User: The target is the UrcA family protein from Sinirhodobacter populi.

Target sequence: MAAVRHIAGLVLPALLASGMARAQDAAPEPPKEEIAYLGIETRMIDPELVEMRAALKGGASDEAITAYLRCAVAQYALIRGMDTARQIRTVVSERFGKWTGEAVYMIGKGHPRGFDRVEAQEMVGECAVKGIPTV

Starting nanobody, numbered sequentially: QVQLQESGGGLVQAGGSLRLSCAASGTIFSEYDMGWYRQAPGKQREWVAGILFNGVAVYADFVKGRFTISRDNAKNTVFLQMNSLKPEDTAVYYCNRGFFPGGVANGPWGKGTQVTVSS

A model of the two together, with the target as the first chain:
């Protein structure tokens, strides 16, 4: 089985292409960086408005922190006896691989209407499938 | 700056009880949902219980029925009454403004209070 060692030479072109991989898709999918969820702080602004602050490490983009916030507000709404949430404002930032999100949501009951509504029960189920923590 | 001071831990035999306290300062306590967490040596910190600003309580499955979280907003204090303690409950216990698992992203943690349950 000495062919393993001479196959290492065939890997060299792929390694040299790593600096050029930003323009190509020939490389295998890189290992996913595991996301470290750092928690969510919640504060009541108004009986229907909740402020949330979340953080994580290891996300590749703002989608990870936004998904974390939506999962959190979905579970929060259910705990509050509600069934929907709507995003009012979200600010996302990143520094040294740590993503933070600060959001305001309106929580309530009723059929979903409009854009950016979170159906709480459905969203919690989606979050469990995706492995995004809730309570 | 938020300051958190946990107290009330100690050594207790299995089946015993302890009451933990968490004094918070430097924040408008009555607006925040609060939580208790614990961390055993070599393990990740895990959420134990949470309490909303209005007193609604939620518990992790492993502690339901044995622990009761409560709050006194006039004293800026959160409590954890722990009954029927098991050796598996041995850990440092922390409180924080974080309600969900993982705690507050930028908030400081207190030093915690050690709970040791002997068999």
């Amino acid at each position: 089985m000495a062919a393993v060692r001479h196959i290492a030479g065939l890997v060299l072109p792929a390694l040299l292409a790593s600096g050029m991989a930003r323009a190509q898709d020939a490389a295998p999918e890189p290992p996913k960086e595991e996301i470290a969820y750092l928690g969510i702080e919640t504060r009541m602004i108004d009986p229907e408005l909740v402020e949330m602050r979340a953080a994580l490490k290891g996300g590749a983009s703002d989608e990870a922190i936004t998904a974390y916030l939506r999962c959190a507000v979905a579970q929060y709404a259910l705990i509050r006896g509600m069934d929907t949430a709507r995003q009012i404002r979200t600010v996302v930032s990143e520094r040294f691989g740590k993503w933070t999100g600060e959001a305001v949501y309106m929580i309530g009951k009723g059929h979903p209407r409009g854009f950016d509504r979170v159906e709480a029960q459905e969203m919690v189920g989606e979050c469990a499938v995706k492995g995004i923590p809730t309570v | 700056q938020v300051q958190l001071q946990e107290s009330g831990g100690g050594l207790v035999q299995a089946g015993g009880s302890l009451r933990l306290s968490c004094a918070a300062s430097g924040t408008i306590f009555s607006e925040y949902d609060m939580g208790w967490y614990r961390q055993a040596p070599g393990k990740q910190r895990e959420w134990v219980a949470g309490i909303l600003f209005n007193g609604v309580a939620v518990y992790a499955d492993f502690v339901k029925g044995r622990f009761t979280i409560s709050r006194d907003n006039a004293k800026n204090t959160v409590f954890l009454q722990m009954n029927s303690l098991k050796p598996e409950d041995t850990a440092v216990y922390y409180c924080n403004r974080g309600f969900f698992p993982g705690g507050v992203a930028n908030g400081p943690w207190g030093k915690g209070t050690q709970v040791t349950v002997s068999s």

Expert: All structures and binding outcomes here are computed predictions, not laboratory measurements.

User: The first trial changes the binder's Y to Q at position 32, G to F at 98 and G to P at 102. Y32 rests on target E41 and R43, while the glycines graze the Y37–E41 stretch. True or false: this strengthens binding.

Expert: False; predicted binding is far weaker, with no reliable pose. Replacing glycines may distort CDR3, but no single change can be blamed.

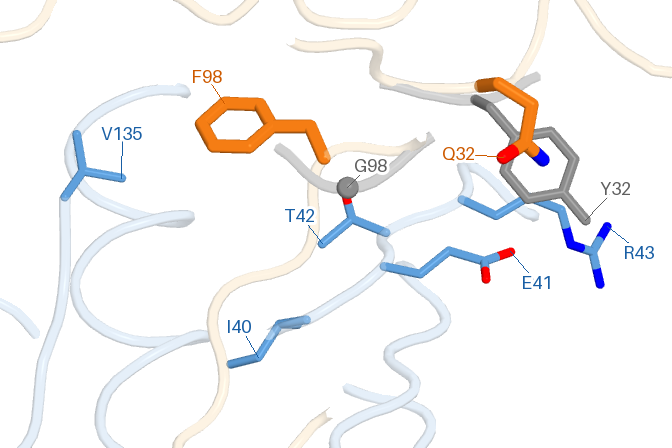
Y to Q at 32 and G to F at 98, overlaid on the earlier pose near target I40–R43 (old side chains gray, new orange, target blue). The close-ups each come from a single predicted structure, whose polar contacts are dashed; the text goes by what most predictions agree on, which may be fewer bonds.

User: Would D to M at position 33 with R to G at 97 bind less well? D33 hydrogen-bonds to target T42 and Y76, and R97 forms a salt bridge with target E41.

Expert: Yes, far less well in the prediction. No dependable pose emerges, plausibly because both polar side chains are gone.

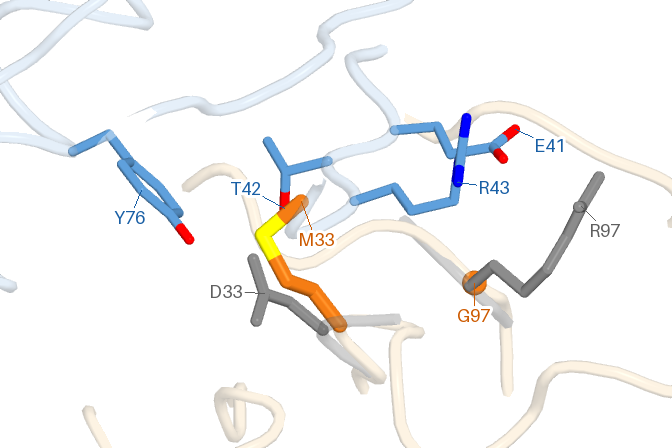
D to M at 33 and R to G at 97, overlaid on the earlier pose near target E41, T42 and Y76.

User: How do V to I at position 56 and A to G at 105 affect the bound state? V56 brushes target I79, and A105 lies loosely against target L38.

Expert: The modelled complex is stabilised, making this the current lead. I56 still only brushes I79, while G105 gains a backbone hydrogen bond with L38. Glycine may let the loop settle against that strand, though neither change is tried alone.

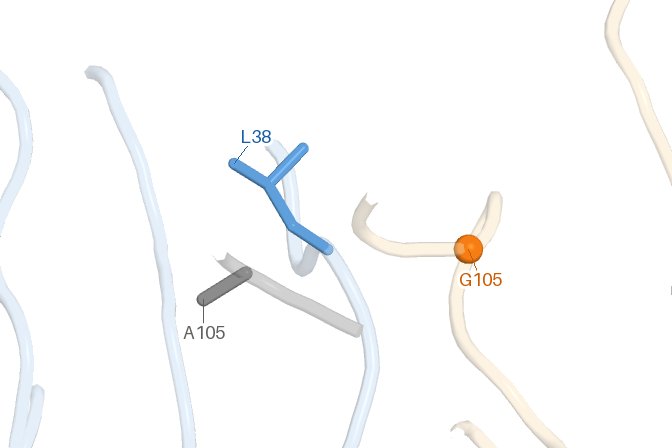
A to G at 105 beside target L38, with the old binder overlaid on the new pose.

User: Where does F to Y at position 53, G to A at 105 and N to R at 106 rank? F53 contacts target M44 and R80; G105 and N106 hydrogen-bond to target L38's backbone.

Expert: Below the current lead in predicted binding. Y53 keeps only M44, and the L38 bonds disappear. R106 pairs with target E41 but approaches target R53, so repulsion may add to the cost.

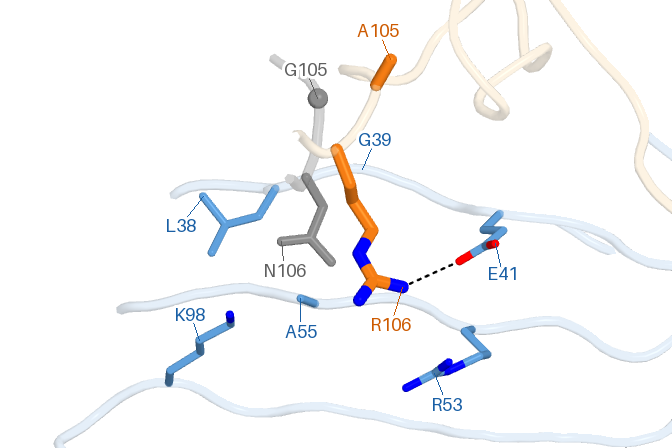
N to R at 106 and G to A at 105, near target L38, E41 and R53.

User: Is P to A at position 101 a better binder? P101 sits against target V135.

Expert: No, they are predicted to be on par. A101 only skims target P133–V135, suggesting that the proline's packing matters little.

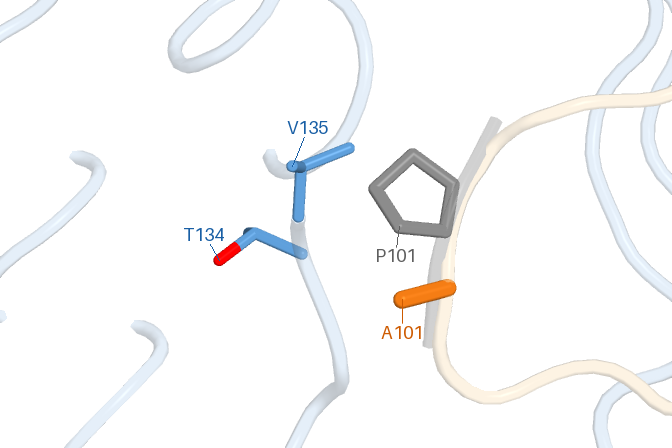
P to A at 101, beside target T134 and V135.

User: Next come E to G at position 31, F to L at 99 and N to M at 106. E31 forms a salt bridge with target R43, F99 contacts target I40 and I79, and N106 bonds to target L38. True or false: binding strengthens.

Expert: True, predicted binding improves, and all three enter the current lead. G31 loses the salt bridge but retains a backbone bond to target M44. L99 meets target Y76, and M106 spreads across target L38, I40, E41 and A55. Added nonpolar packing could explain the gain, but the credit cannot be divided.

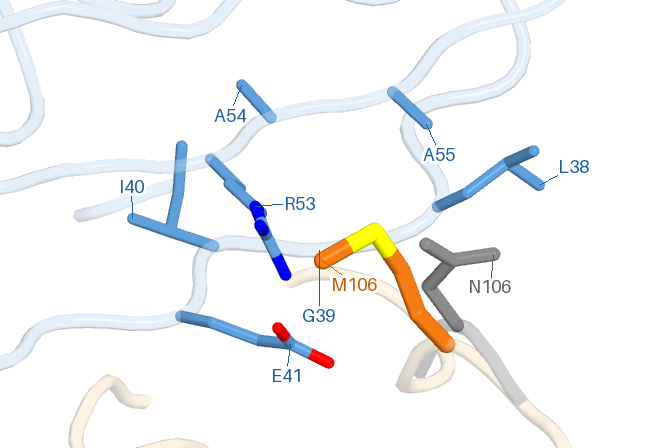
N to M at 106, among target L38–E41 and R53–A55.

User: Would G to N at position 31 bind less well? G31 has just that M44 backbone bond.

Expert: No, it is expected to bind about as well. N31 keeps the bond and adds packing on target R43, so the backbone seems to matter more here than the side chain.

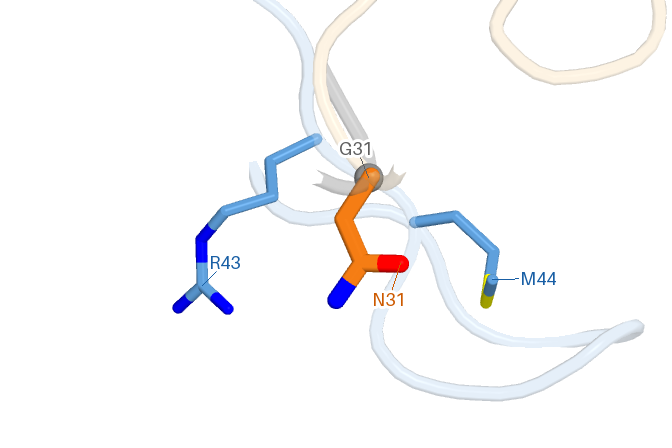
G to N at 31, beside target R43 and M44.

User: What do Y to R at position 32, L to I at 52 and F to L at 53 do to the complex? Y32 hydrogen-bonds to target R43, L52 contacts target I79 and R80, and F53 contacts target M44 and R80.

Expert: It is predicted to be destabilised. I52 keeps its partners and adds target Y76, but R32 puts a positive charge beside R43, and L53 holds only M44. Repulsion and the lost aromatic rings are possible causes.

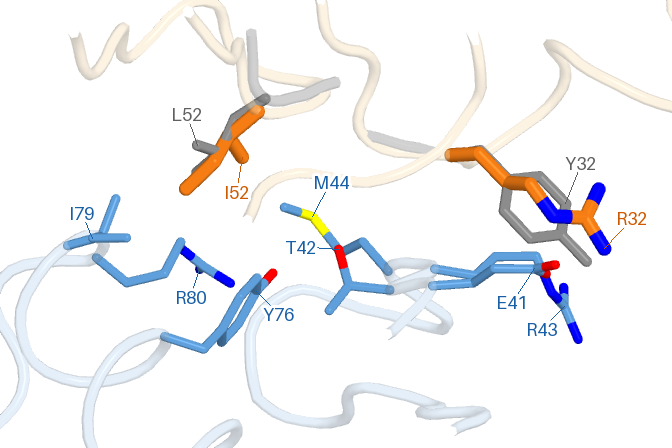
L to I at 52 and Y to R at 32, near target R43, Y76, I79 and R80.

User: How does Y to W at position 32 with M to N at 106 rank? Y32 leans on target R43, and M106 covers the patch around target L38 and A55.

Expert: Level with the current lead, by prediction. W32 stretches over target E41–R43 and R53, while N106 makes only glancing contact. A gain may offset a loss, or neither may matter much.

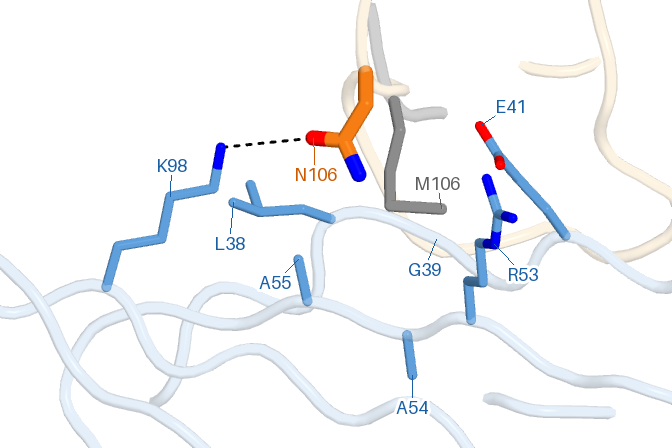
M to N at 106, near target L38, E41, R53 and A55.

User: Does D to I at position 33 with P to K at 101 make a better binder? D33 bonds to target T42 through backbone and side chain; P101 touches target V135.

Expert: No, a poorer one in the model. K101 still touches V135. I33 keeps the backbone bond and packs on T42 and target Y76, but its side chain cannot hydrogen-bond, which may be the cost.

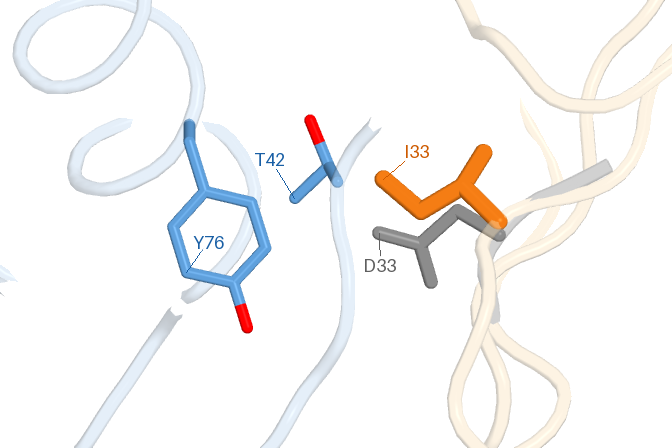
D to I at 33, beside target T42 and Y76.

User: F100 nestles among target I40, T42, Q75, Y76 and I79. True or false: F to W at position 100 strengthens binding.

Expert: False; computed binding is essentially unchanged. W100 trades Q75 and I79 for target A72, T134 and V135, so this pocket appears to accept either aromatic.

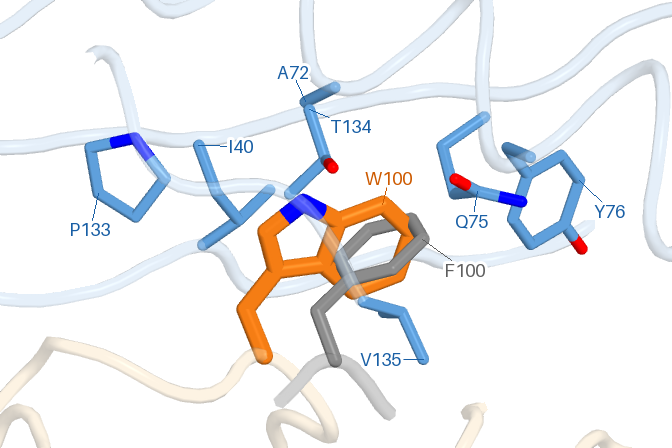
F to W at 100, among target I40, A72, Y76 and V135.

User: Would D to G at position 33 with G to S at 105 bind less well? These residues hydrogen-bond to target T42 and L38, respectively.

Expert: Yes, predicted binding is much worse, and no pose is trustworthy. Losing aspartate again looks costly, though serine could also disturb the loop.

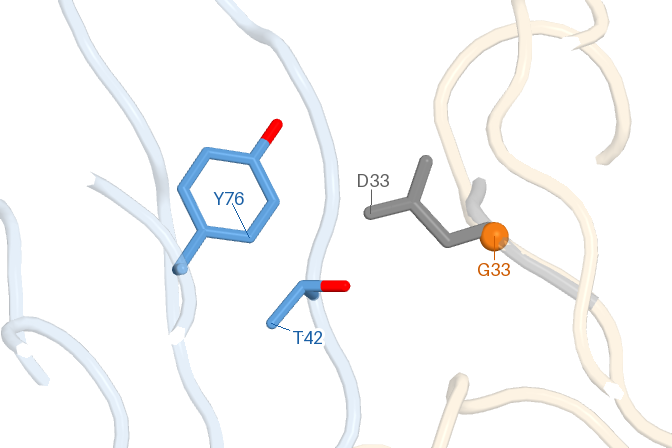
D to G at 33, overlaid on the earlier pose near target T42 and Y76.

User: What is the impact of V to L at position 104 and M to K at 106? V104 grazes target Y37 and L38, while M106 lies across target L38, I40, E41 and A55.

Expert: The modelled complex is destabilised. L104 gains a backbone bond to L38 and packs on E41, but K106 finds no lasting contact. Its charge probably suits this partly nonpolar patch poorly.

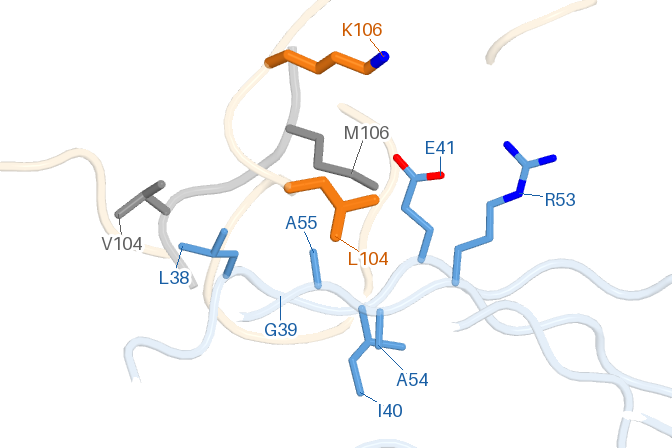
M to K at 106 and V to L at 104, near target L38–E41, with the old binder overlaid on the new pose.

User: Where does F to I at position 100 with M to E at 106 rank? F100 fills the pocket by target I40 and Y76, and M106 covers the target's L38 patch.

Expert: Below the current lead, as predicted binding goes. I100 keeps I40 but loses target Q75, Y76 and I79. E106 swaps its packing for salt bridges with target R53 and K98, which apparently cannot make up for the lost contacts.

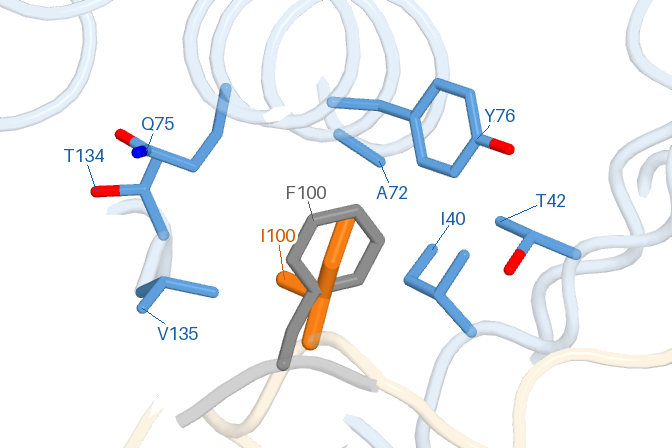
F to I at 100, among target I40, Q75, Y76 and V135.

User: Is F to W at position 53 a better binder? F53 lies against target M44 and R80.

Expert: Yes, it is predicted to be better and becomes the current lead. W53 packs only on M44, while binder M106 gains target R53. The larger ring may cover methionine better, but the contacts do not clearly explain the gain.

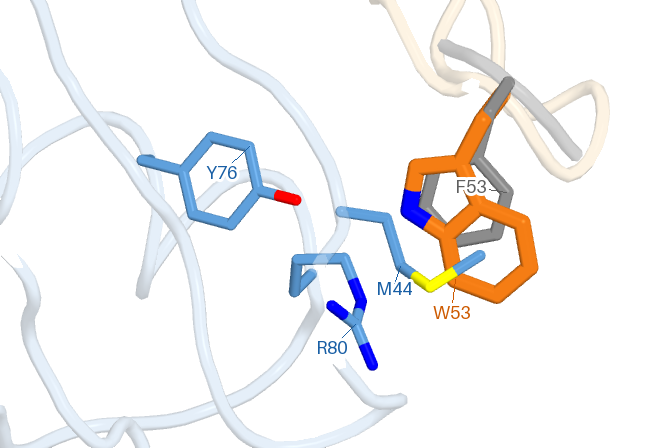
F to W at 53, near target M44, Y76 and R80.

User: P101 now skims target P133–V135, and G103 skims target Y37–G39. True or false: P to A at position 101 with G to S at 103 strengthens binding.

Expert: False; predicted binding stays about the same. A101 meets V135 and S103 meets L38, contacts that seem peripheral.

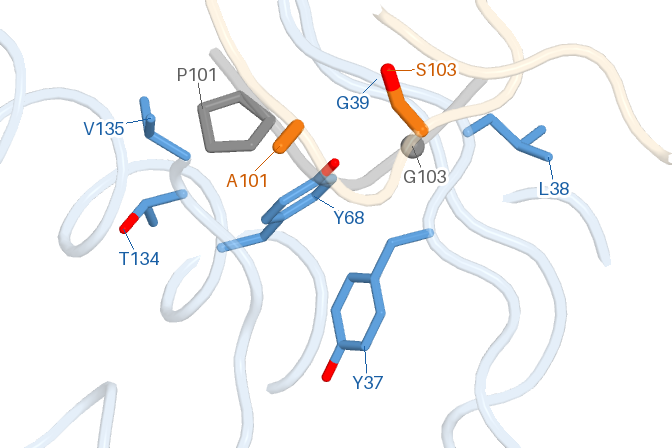
G to S at 103 and P to A at 101, near target L38 and V135.

User: Would V to P at position 104 bind less well? V104 is only lightly against target Y37 and L38.

Expert: No, about as well in the model. P104 grazes target L38–I40, and binder G102 gains a hydrogen bond to target Y68. The loop apparently tolerates proline here.

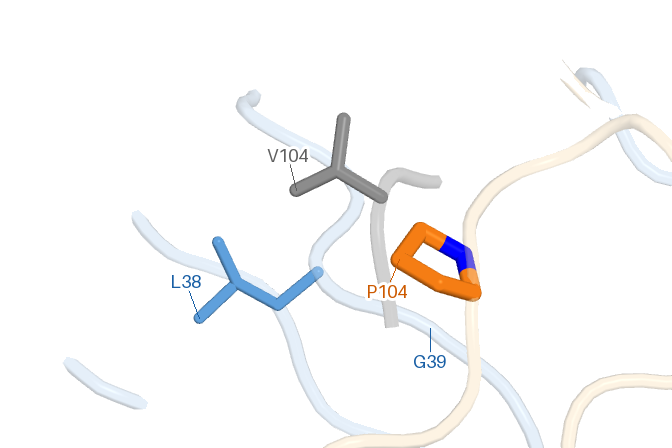
V to P at 104, beside target L38 and G39.

User: How does G to N at position 103 affect the bound state? G103 brushes target Y37–G39.

Expert: Its predicted stability is essentially unaltered. N103 packs on G39 while binder M106 loses target L38, possibly an even trade.

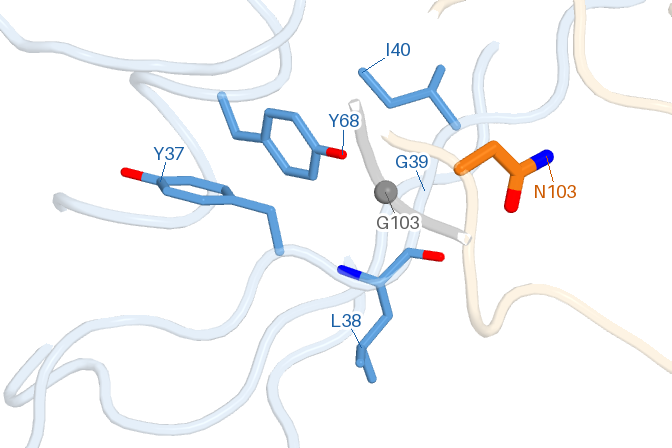
G to N at 103, near target Y37–I40.

User: Which design is best overall?

Expert: The one carrying G31, W53, I56, L99, G105 and M106, predicted to bind far better than the start.

Final sequence: QVQLQESGGGLVQAGGSLRLSCAASGTIFSGYDMGWYRQAPGKQREWVAGILWNGIAVYADFVKGRFTISRDNAKNTVFLQMNSLKPEDTAVYYCNRGLFPGGVGMGPWGKGTQVTVSS

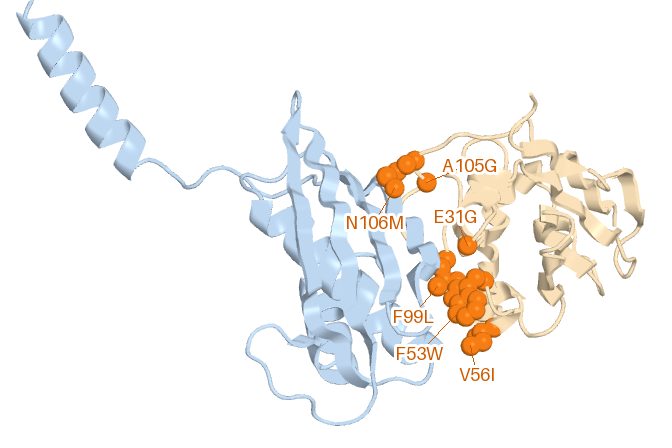
The final complex, with the target pale blue, the binder pale orange and changed side chains as orange spheres.

User: What does this target want from a binder?

Expert: The predictions favor polar anchors along the target's I40–M44 strand: binder D33 bonding to T42, R97 pairing with E41, and the backbone of position 31 meeting M44. Around these they favor nonpolar packing, with binder L52, V58 and L99 against the target's Y76–R80 helix face and F or W at 100 between that helix and I40. Tryptophan at 53, over target M44, is the only gain traced to a single change. An aromatic at 32, glycine at 105 and methionine at 106 also appear suitable, while positions 101, 103 and 104 tolerate some variation.

They disfavor replacing D33, placing a positive charge beside target R43, putting any charge at binder 106, and replacing the glycines at 98, 102 or 105, although each warning comes from trials with several changes.